# Mutations at the interface of a minibinder with CheW

## The starting interface

The starting design was a 63-residue minibinder that laid two helices across a surface formed mainly by β-strands of CheW, a bacterial chemotaxis protein. All structures and binding effects described here were computed, not measured.

Target sequence: MPKDLHLVGFRVGRETFGVPINFVHEIVRVPDITAVPEAPDYIEGVINLRGKIVSVIDLRKRFGEKQVASDRKNRVMVVELDKKLVGLIVDSASEVLKLPEDQVENPPNVFEAGDLNYVTGVGKLKGRLIILIDLTKILQRGELKRIGDLAEEAADAAGVA

Starting binder sequence: MSKEERRLVRSMAKIFEEDGPLSPEELRFAKNLLDIAIKDGEEDDEDVKRLKDYYYKYKEENQ

Folding the sequences together gives this model.
Amino acid sequence: MPKDLHLVGFRVGRETFGVPINFVHEIVRVPDITAVPEAPDYIEGVINLRGKIVSVIDLRKRFGEKQVASDRKNRVMVVELDKKLVGLIVDSASEVLKLPEDQVENPPNVFEAGDLNYVTGVGKLKGRLIILIDLTKILQRGELKRIGDLAEEAADAAGVA
Amino acid sequence: MSKEERRLVRSMAKIFEEDGPLSPEELRFAKNLLDIAIKDGEEDDEDVKRLKDYYYKYKEENQ
């Protein structure tokens, strides 16, 4: 039986993160983002992904990164959460990883007690630390519903059935 | 290759095609995906061939 976690690695700021590859649909360049008036601060806006309107979150802002200049090298990692597509702006997508479970340590307790409850572990691979995150916890229940609602509203406004 | 890995190959090929110069991280990502495709015997896949052509093109231009 395989004992490896199968992950997509990506960078936000100085840190490398990993998520299970089964959540990741594709990685695209950051297209024109249409701001949505009155959207919550964590929603950058929506994008048109081949005719489908998808809400986009800036993970750099979600993780508390300071103001970051726009960069052509930034990417949108399109993930599926609870059958909804969500775009995640990251500094770069970096690799597919197979990380043995025995290389994963529990997160420090400070992560579990604070707003970092989405961290599920810290892995070591080839001398690098990889922060494992649970995408289903990075957005609270209401946030994921709001993301889906905004994408539908934007699609209706654009006349996309 | 898994269906997820195939999607990523396609994603990277499109990025290489559209954006021109790539970061060293993305060049390594492309190599990582190509190595997986070779290991799995999928070198003849059209998206794999596209990514391979772009990878070597940019690798040569950065020398």

On the binder's first helix, Leu8, Ser11 and Ile15 gathered around target Ile27, while Glu4, Glu5 and Arg7 made contacts near the start of the helix. On the second helix, Phe29 lay along the target strand from Ala93 to Val96, and Asn32, Leu33 and Ile36 met target Val96. Salt bridges joined binder Asp19 and Glu26 to target Arg75, and binder Glu25 to target Arg11.

Each trial was compared with its parent sequence, the best design up to that point.

## Strand contacts and the interface rim

Trial 1 changed binder Phe29 to Leu and Asn32 to Thr, both in the second helix. The prediction was that, should the pair be adopted, CheW would be held about equally tightly. Leu29 no longer reached target Ile27, but still covered Ala93 through Val96 and gained a hydrogen bond between its backbone and that of target Ser94. Thr32, like Asn32, bonded to the backbone of target Val96. The largely preserved strand contacts may explain the similar result, and the parent sequence was kept.

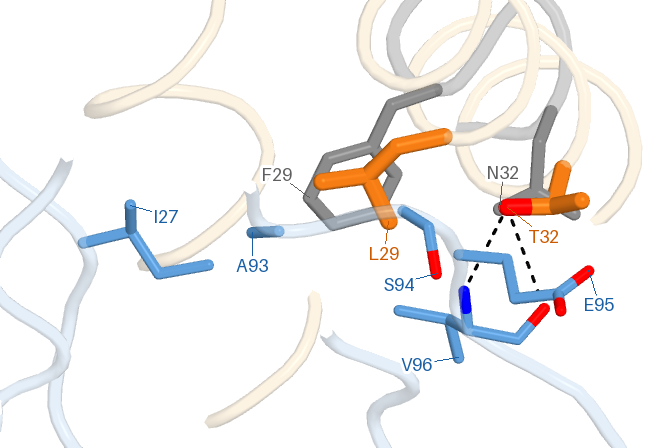
Binder Phe29 to Leu and Asn32 to Thr beside target Ile27 and Ala93 through Val96, with old side chains in gray, new ones in orange and target residues in blue. Throughout, dashed lines are the polar contacts of just the one model drawn; a bond that most other predictions lack is treated as absent in the text.

Trial 2 changed Glu4 to Lys in the first helix and Glu18 to Leu in the following loop. In this binder, the pair was predicted to reduce binding. Glu4 had rested against target Ile21 and Asn22, and Glu18 had grazed target Arg29, whereas the variant could not be placed reliably. Losing two acids and adding a base may have suited this arginine-bearing surface poorly, although the mutations were not tested separately.

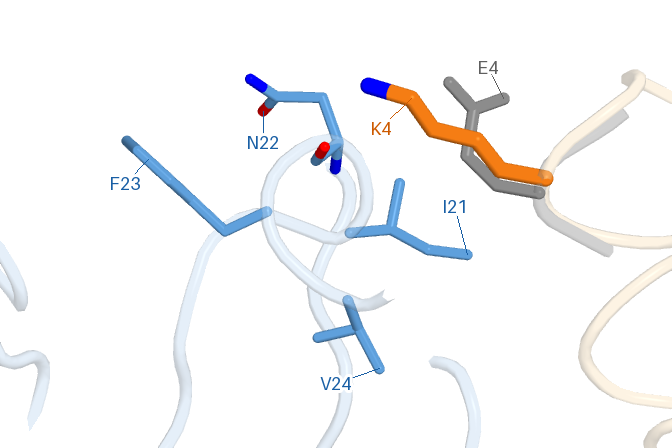
Binder Glu4 to Lys, overlaid on the parent pose near target Ile21 through Val24.

Trial 3 changed binder Leu8 to Lys in the first helix. Against the parent sequence, this was predicted to make a poorer binder. Leucine had nestled against target Ile21 and Ile27, and no dependable binding position emerged with lysine. A charged amine is costly to shield from water, which probably made it a poor partner for these nonpolar side chains.

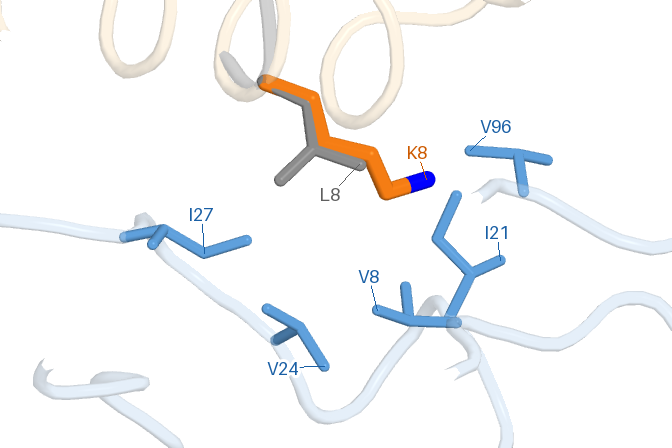
Binder Leu8 to Lys, overlaid on the parent pose among target Val8, Ile21, Val24, Ile27 and Val96.

Trial 4 changed binder Asn32 to Thr alone. Due to this mutation, the modelled interaction was undermined. Asn32 had hydrogen-bonded to the backbone of target Val96, and the variant's placement was uncertain. Threonine had made that same bond in trial 1, so the contacts did not explain the decline. The comparison suggested that Leu29 had compensated for Thr32 there.

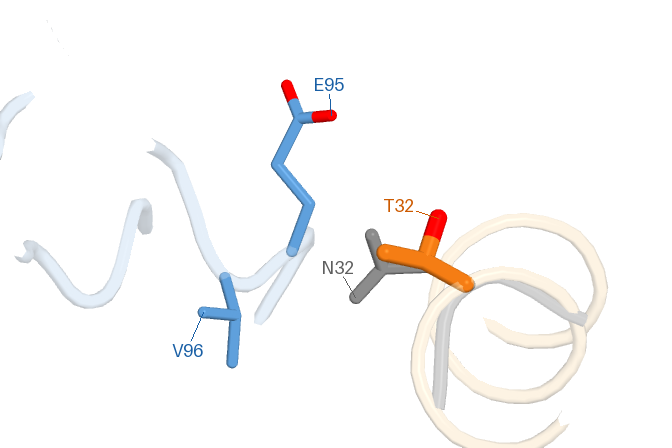
Binder Asn32 to Thr, overlaid on the parent pose beside target Glu95 and Val96.

Trial 5 changed binder Glu4 to Trp and Leu33 to Phe, one in each contacting helix. Were both adopted, the target would be expected to be held more weakly. Glu4 had touched target Ile21 and Asn22, and Leu33 had touched target Val96. The variant lacked a well-defined binding position. Either aromatic ring might have been too bulky for its site, but their effects could not be separated.

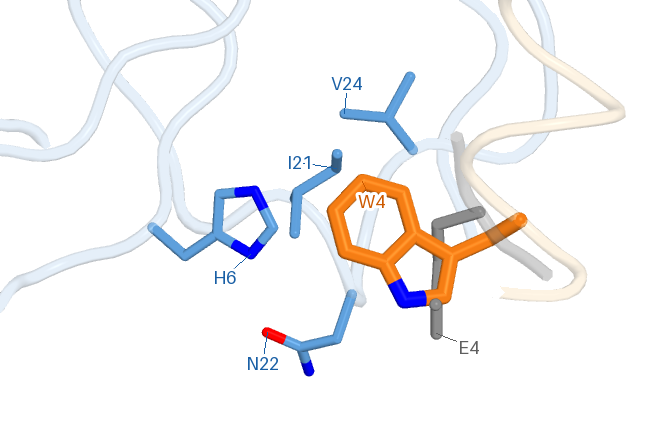
Binder Glu4 to Trp, overlaid on the parent pose near target His6, Ile21, Asn22 and Val24.

## The target's Ile27 patch and its charged border

Trial 6 changed Leu8 to Ala, still on the starting design. In this binder, the mutation reduced predicted binding. No reliable complex was obtained, and alanine's methyl group was probably too short to replace leucine against target Ile21 and Ile27. Together with the lysine result, this suggested that the site needed nonpolar bulk as well as an absence of charge.

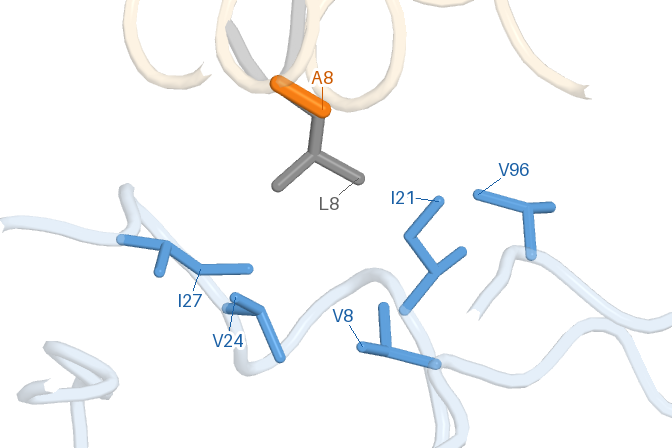
Binder Leu8 to Ala, overlaid on the parent pose among target Val8, Ile21, Val24, Ile27 and Val96.

Trial 7 changed binder Arg7 to Lys in the first helix and Glu26 to Arg in the second. Relative to the parent sequence, the result was predicted to be a poorer binder. Arg7 had leaned on target His25, and Glu26 had paired with target Arg75. The variant's contacts were unresolved. Repulsion between the new arginine and target Arg75 was a plausible cause, though Lys7 may also have contributed.

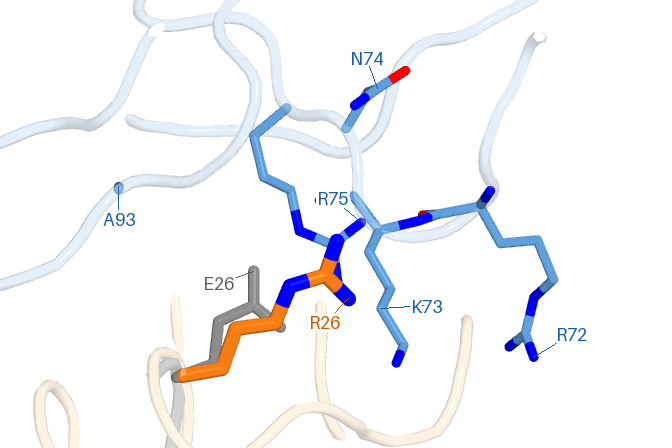
Binder Glu26 to Arg, overlaid on the parent pose near target Arg72 through Arg75 and Ala93.

Trial 8 changed binder Ser11 to Leu in the first helix. Owing to this mutation, the computed interaction was weakened. Serine had sat against target Ile27 and hydrogen-bonded to its backbone, while the variant had no trustworthy placement. Leucine is larger and lacks a hydroxyl, so it may have crowded the strand while leaving a backbone polar group without a partner.

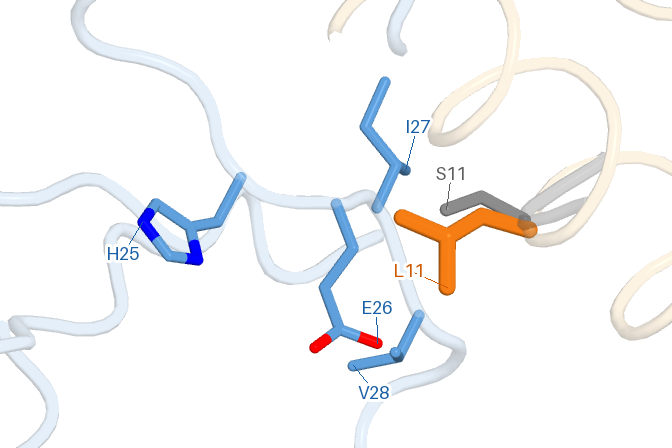
Binder Ser11 to Leu, overlaid on the parent pose along target His25 through Val28.

Trial 9 changed binder Val9 to Ile in the first helix. Should it be adopted, the target would be held about as tightly as before, according to the prediction. Neither residue made a consistent contact with CheW, so the extra carbon probably mattered little. Elsewhere, binder Glu25 gained packing against target Arg11 without evident benefit. The mutation was not carried forward.

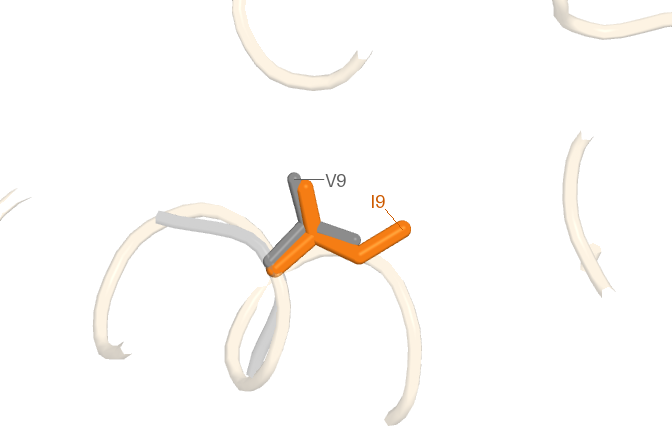
Binder Val9 to Ile, with no target residue near enough to be drawn.

Trial 10 changed Ser11 to Phe and Phe29 to Gln. In this binder, the combination was computed to reduce binding. Both original residues had touched target Ile27, and the variant could not be positioned with confidence. A large ring in place of serine may have repeated the difficulty with Leu11, but the loss of Phe29's broad strand contact was another possible cause.

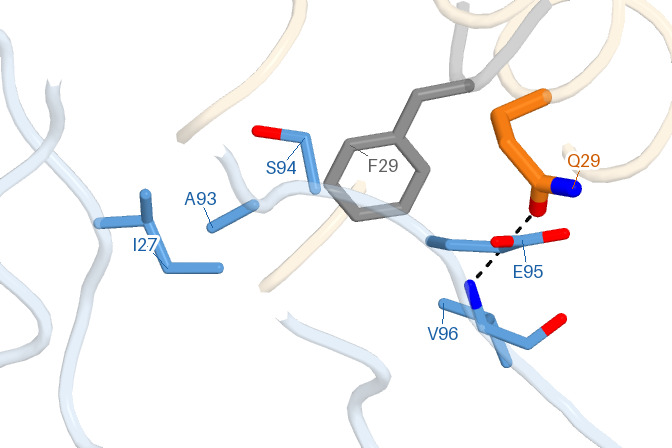
Binder Phe29 to Gln beside target Ile27 and Ala93 through Val96.

Trial 11 changed binder Leu8 to Phe and Phe29 to Thr. Against the parent sequence, the pair was expected to leave a poorer binder. The new contacts could not be established. A rigid ring might have fitted target Ile21 and Ile27 less well than leucine, and the short threonine might have covered less of the target's Ala93 to Val96 strand.

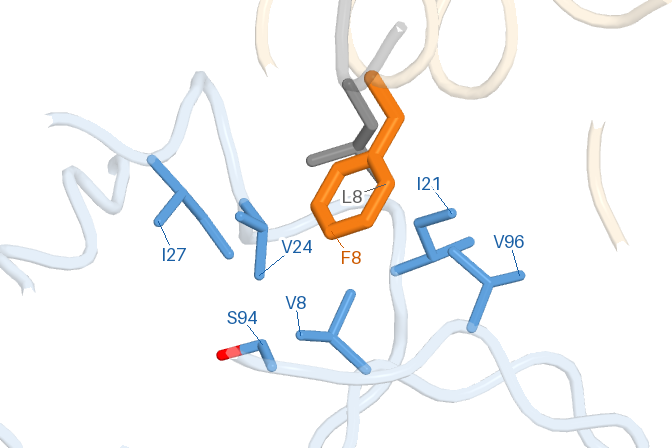
Binder Leu8 to Phe among target Val8, Ile21, Val24, Ile27, Ser94 and Val96.

Trial 12 changed binder Ile15 to Tyr, late in the first helix. Due to this mutation, the predicted interaction was undermined. Isoleucine had fitted against target Ile27, Val28 and Arg75, and no convincing arrangement was found with tyrosine. The site appeared to suit a compact aliphatic group better than a long ring with a polar tip.

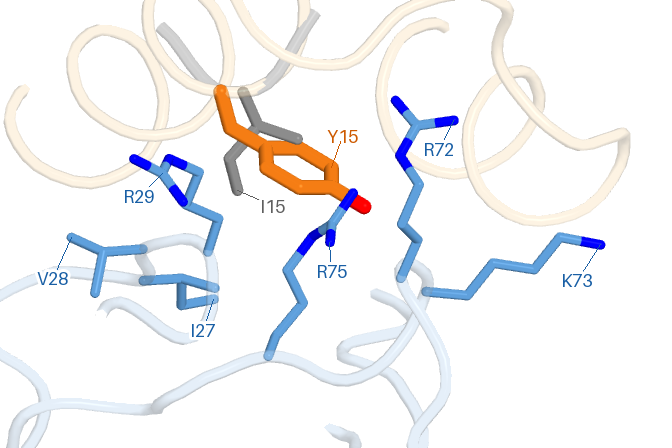
Binder Ile15 to Tyr, overlaid on the parent pose near target Ile27, Val28, Arg29 and Arg75.

Trial 13 changed binder Leu8 to Asn and Phe29 to Met. If both were adopted, CheW would be expected to be held more weakly. The variant's position on the target was again uncertain. A polar amide facing target Ile21 and Ile27 would fit the earlier declines at binder position 8, although methionine's effect along the strand remained unknown.

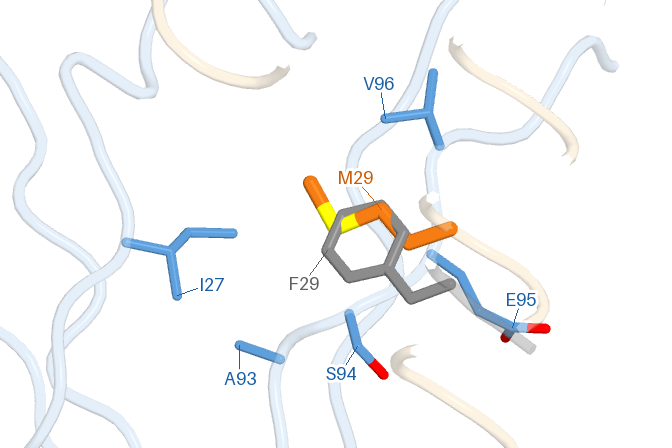
Binder Phe29 to Met beside target Ile27 and Ala93 through Val96.

## The binder's loop and second helix

Trial 14 changed Glu18 to Ala in the loop. In this binder, the mutation did not appreciably alter predicted binding. Alanine, like glutamate, only brushed target Arg29, and binder Arg7 lost its packing against target His25. Neither that contact nor the charge of Glu18 seemed essential here. The starting design remained the parent sequence.

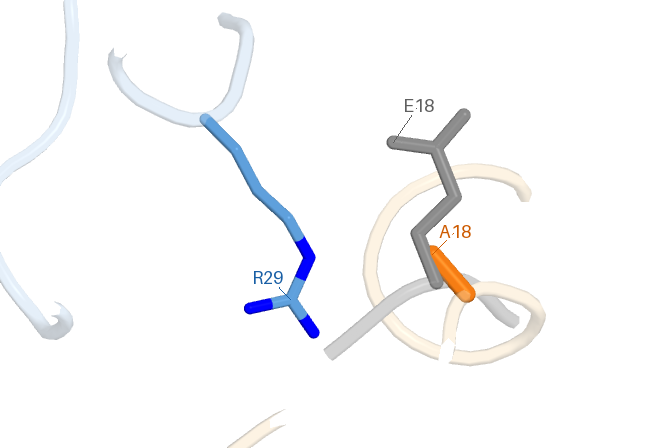
Binder Glu18 to Ala beside target Arg29.

Trial 15 changed binder Glu26 to Asp and Phe29 to Asn. Against the parent sequence, the pair was predicted to make a far better binder. The shorter Asp26 kept the salt bridge to target Arg75. Asn29 gave up target Ile27 and Val96, but stayed against Ser94 and Glu95 and hydrogen-bonded to the backbone of Ala93. Binder Leu22 gained contacts with target Arg72 and Lys73, as did binder Asn32 with target Val96. The smaller side chains may have let the helix and loop settle more favorably, though neither mutation could be credited alone. Both were carried into the new parent sequence.

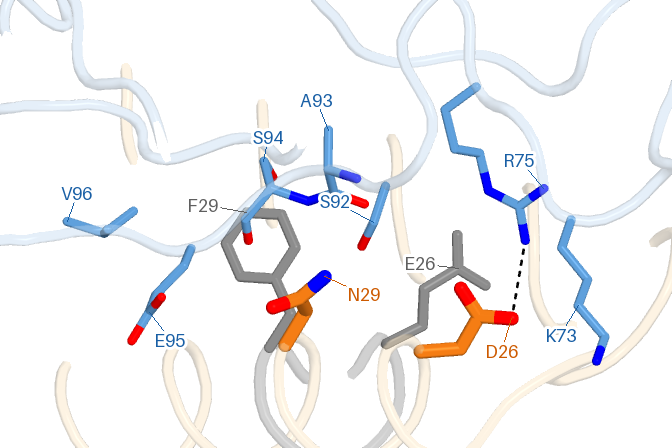
Binder Glu26 to Asp and Phe29 to Asn near target Lys73, Arg75 and Ser92 through Val96.

Trial 16 changed binder Asn29 to Thr. Because of this mutation, the modelled interaction was weakened. The hydrogen bond moved from the backbone of target Ala93 to that of Ser94, and packing against target Glu95 was lost. Threonine branches close to the backbone and probably reached too little of the strand. Asn29 was retained.

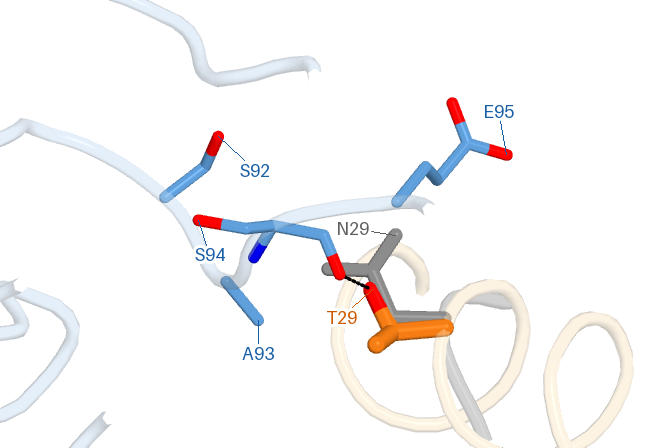
Binder Asn29 to Thr along target Ser92 through Glu95.

Trial 17 changed binder Asn29 to Leu. The prediction was that, should it be adopted, the target would be held far more tightly. Leucine replaced the hydrogen bond to target Ala93 with packing across Ala93, Ser94 and Glu95. Binder Ile15 and Gly20 gained backbone hydrogen bonds to target Arg29, and Ile15 also packed against it, while the packing that binder Leu22 and Asn32 had gained in trial 15 disappeared. Nonpolar coverage of the strand, along with the altered loop contacts, apparently outweighed these losses. Leu29 was adopted.

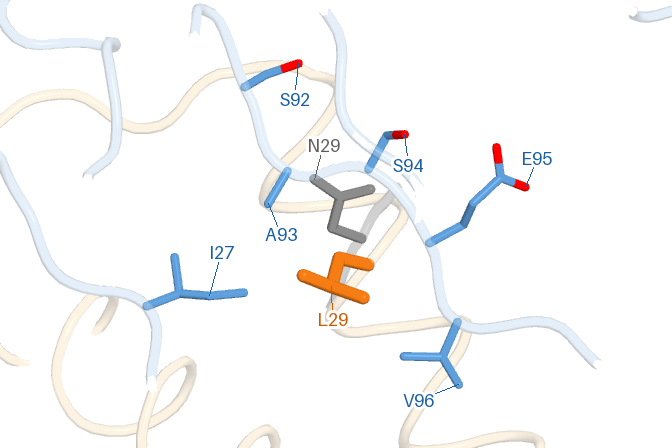
Binder Asn29 to Leu beside target Ile27 and Ser92 through Val96.

## The interface as a whole

The best design differed from the start by Glu26 to Asp and Phe29 to Leu. It was predicted to bind far better than the starting design, and its interface was modelled with confidence.

Final binder sequence: MSKEERRLVRSMAKIFEEDGPLSPEDLRLAKNLLDIAIKDGEEDDEDVKRLKDYYYKYKEENQ

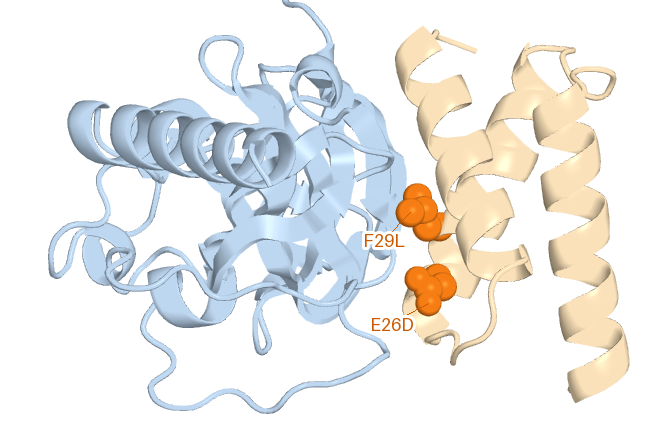
The final complex, with CheW in pale blue, the binder in pale orange and binder Asp26 and Leu29 as orange spheres.

On the binder's first helix, the predictions favored aliphatic Leu8 and Ile15 around target Ile27, with the small Ser11 bonding to that residue's backbone. On the second helix, they favored an acid at position 26 facing target Arg75, and Asn32 against the backbone of target Val96. Alongside Asp26, position 29 did best with a medium-sized nonpolar side chain: leucine surpassed asparagine, which surpassed threonine. Binder Glu25 and Ile36 kept their contacts with target Arg11 and Val96, respectively, but were never varied.

The predictions argued against lysine or alanine at binder position 8, bulk at 11, tyrosine at 15 and threonine alone at 32. Variants that exchanged an interface acid for a base, or added rings at positions 4, 8 or 33, also fared worse, though these mutations were tested only in pairs. Isoleucine at position 9 and alanine at 18, both outside the main contact surface, were tolerated without a predicted gain.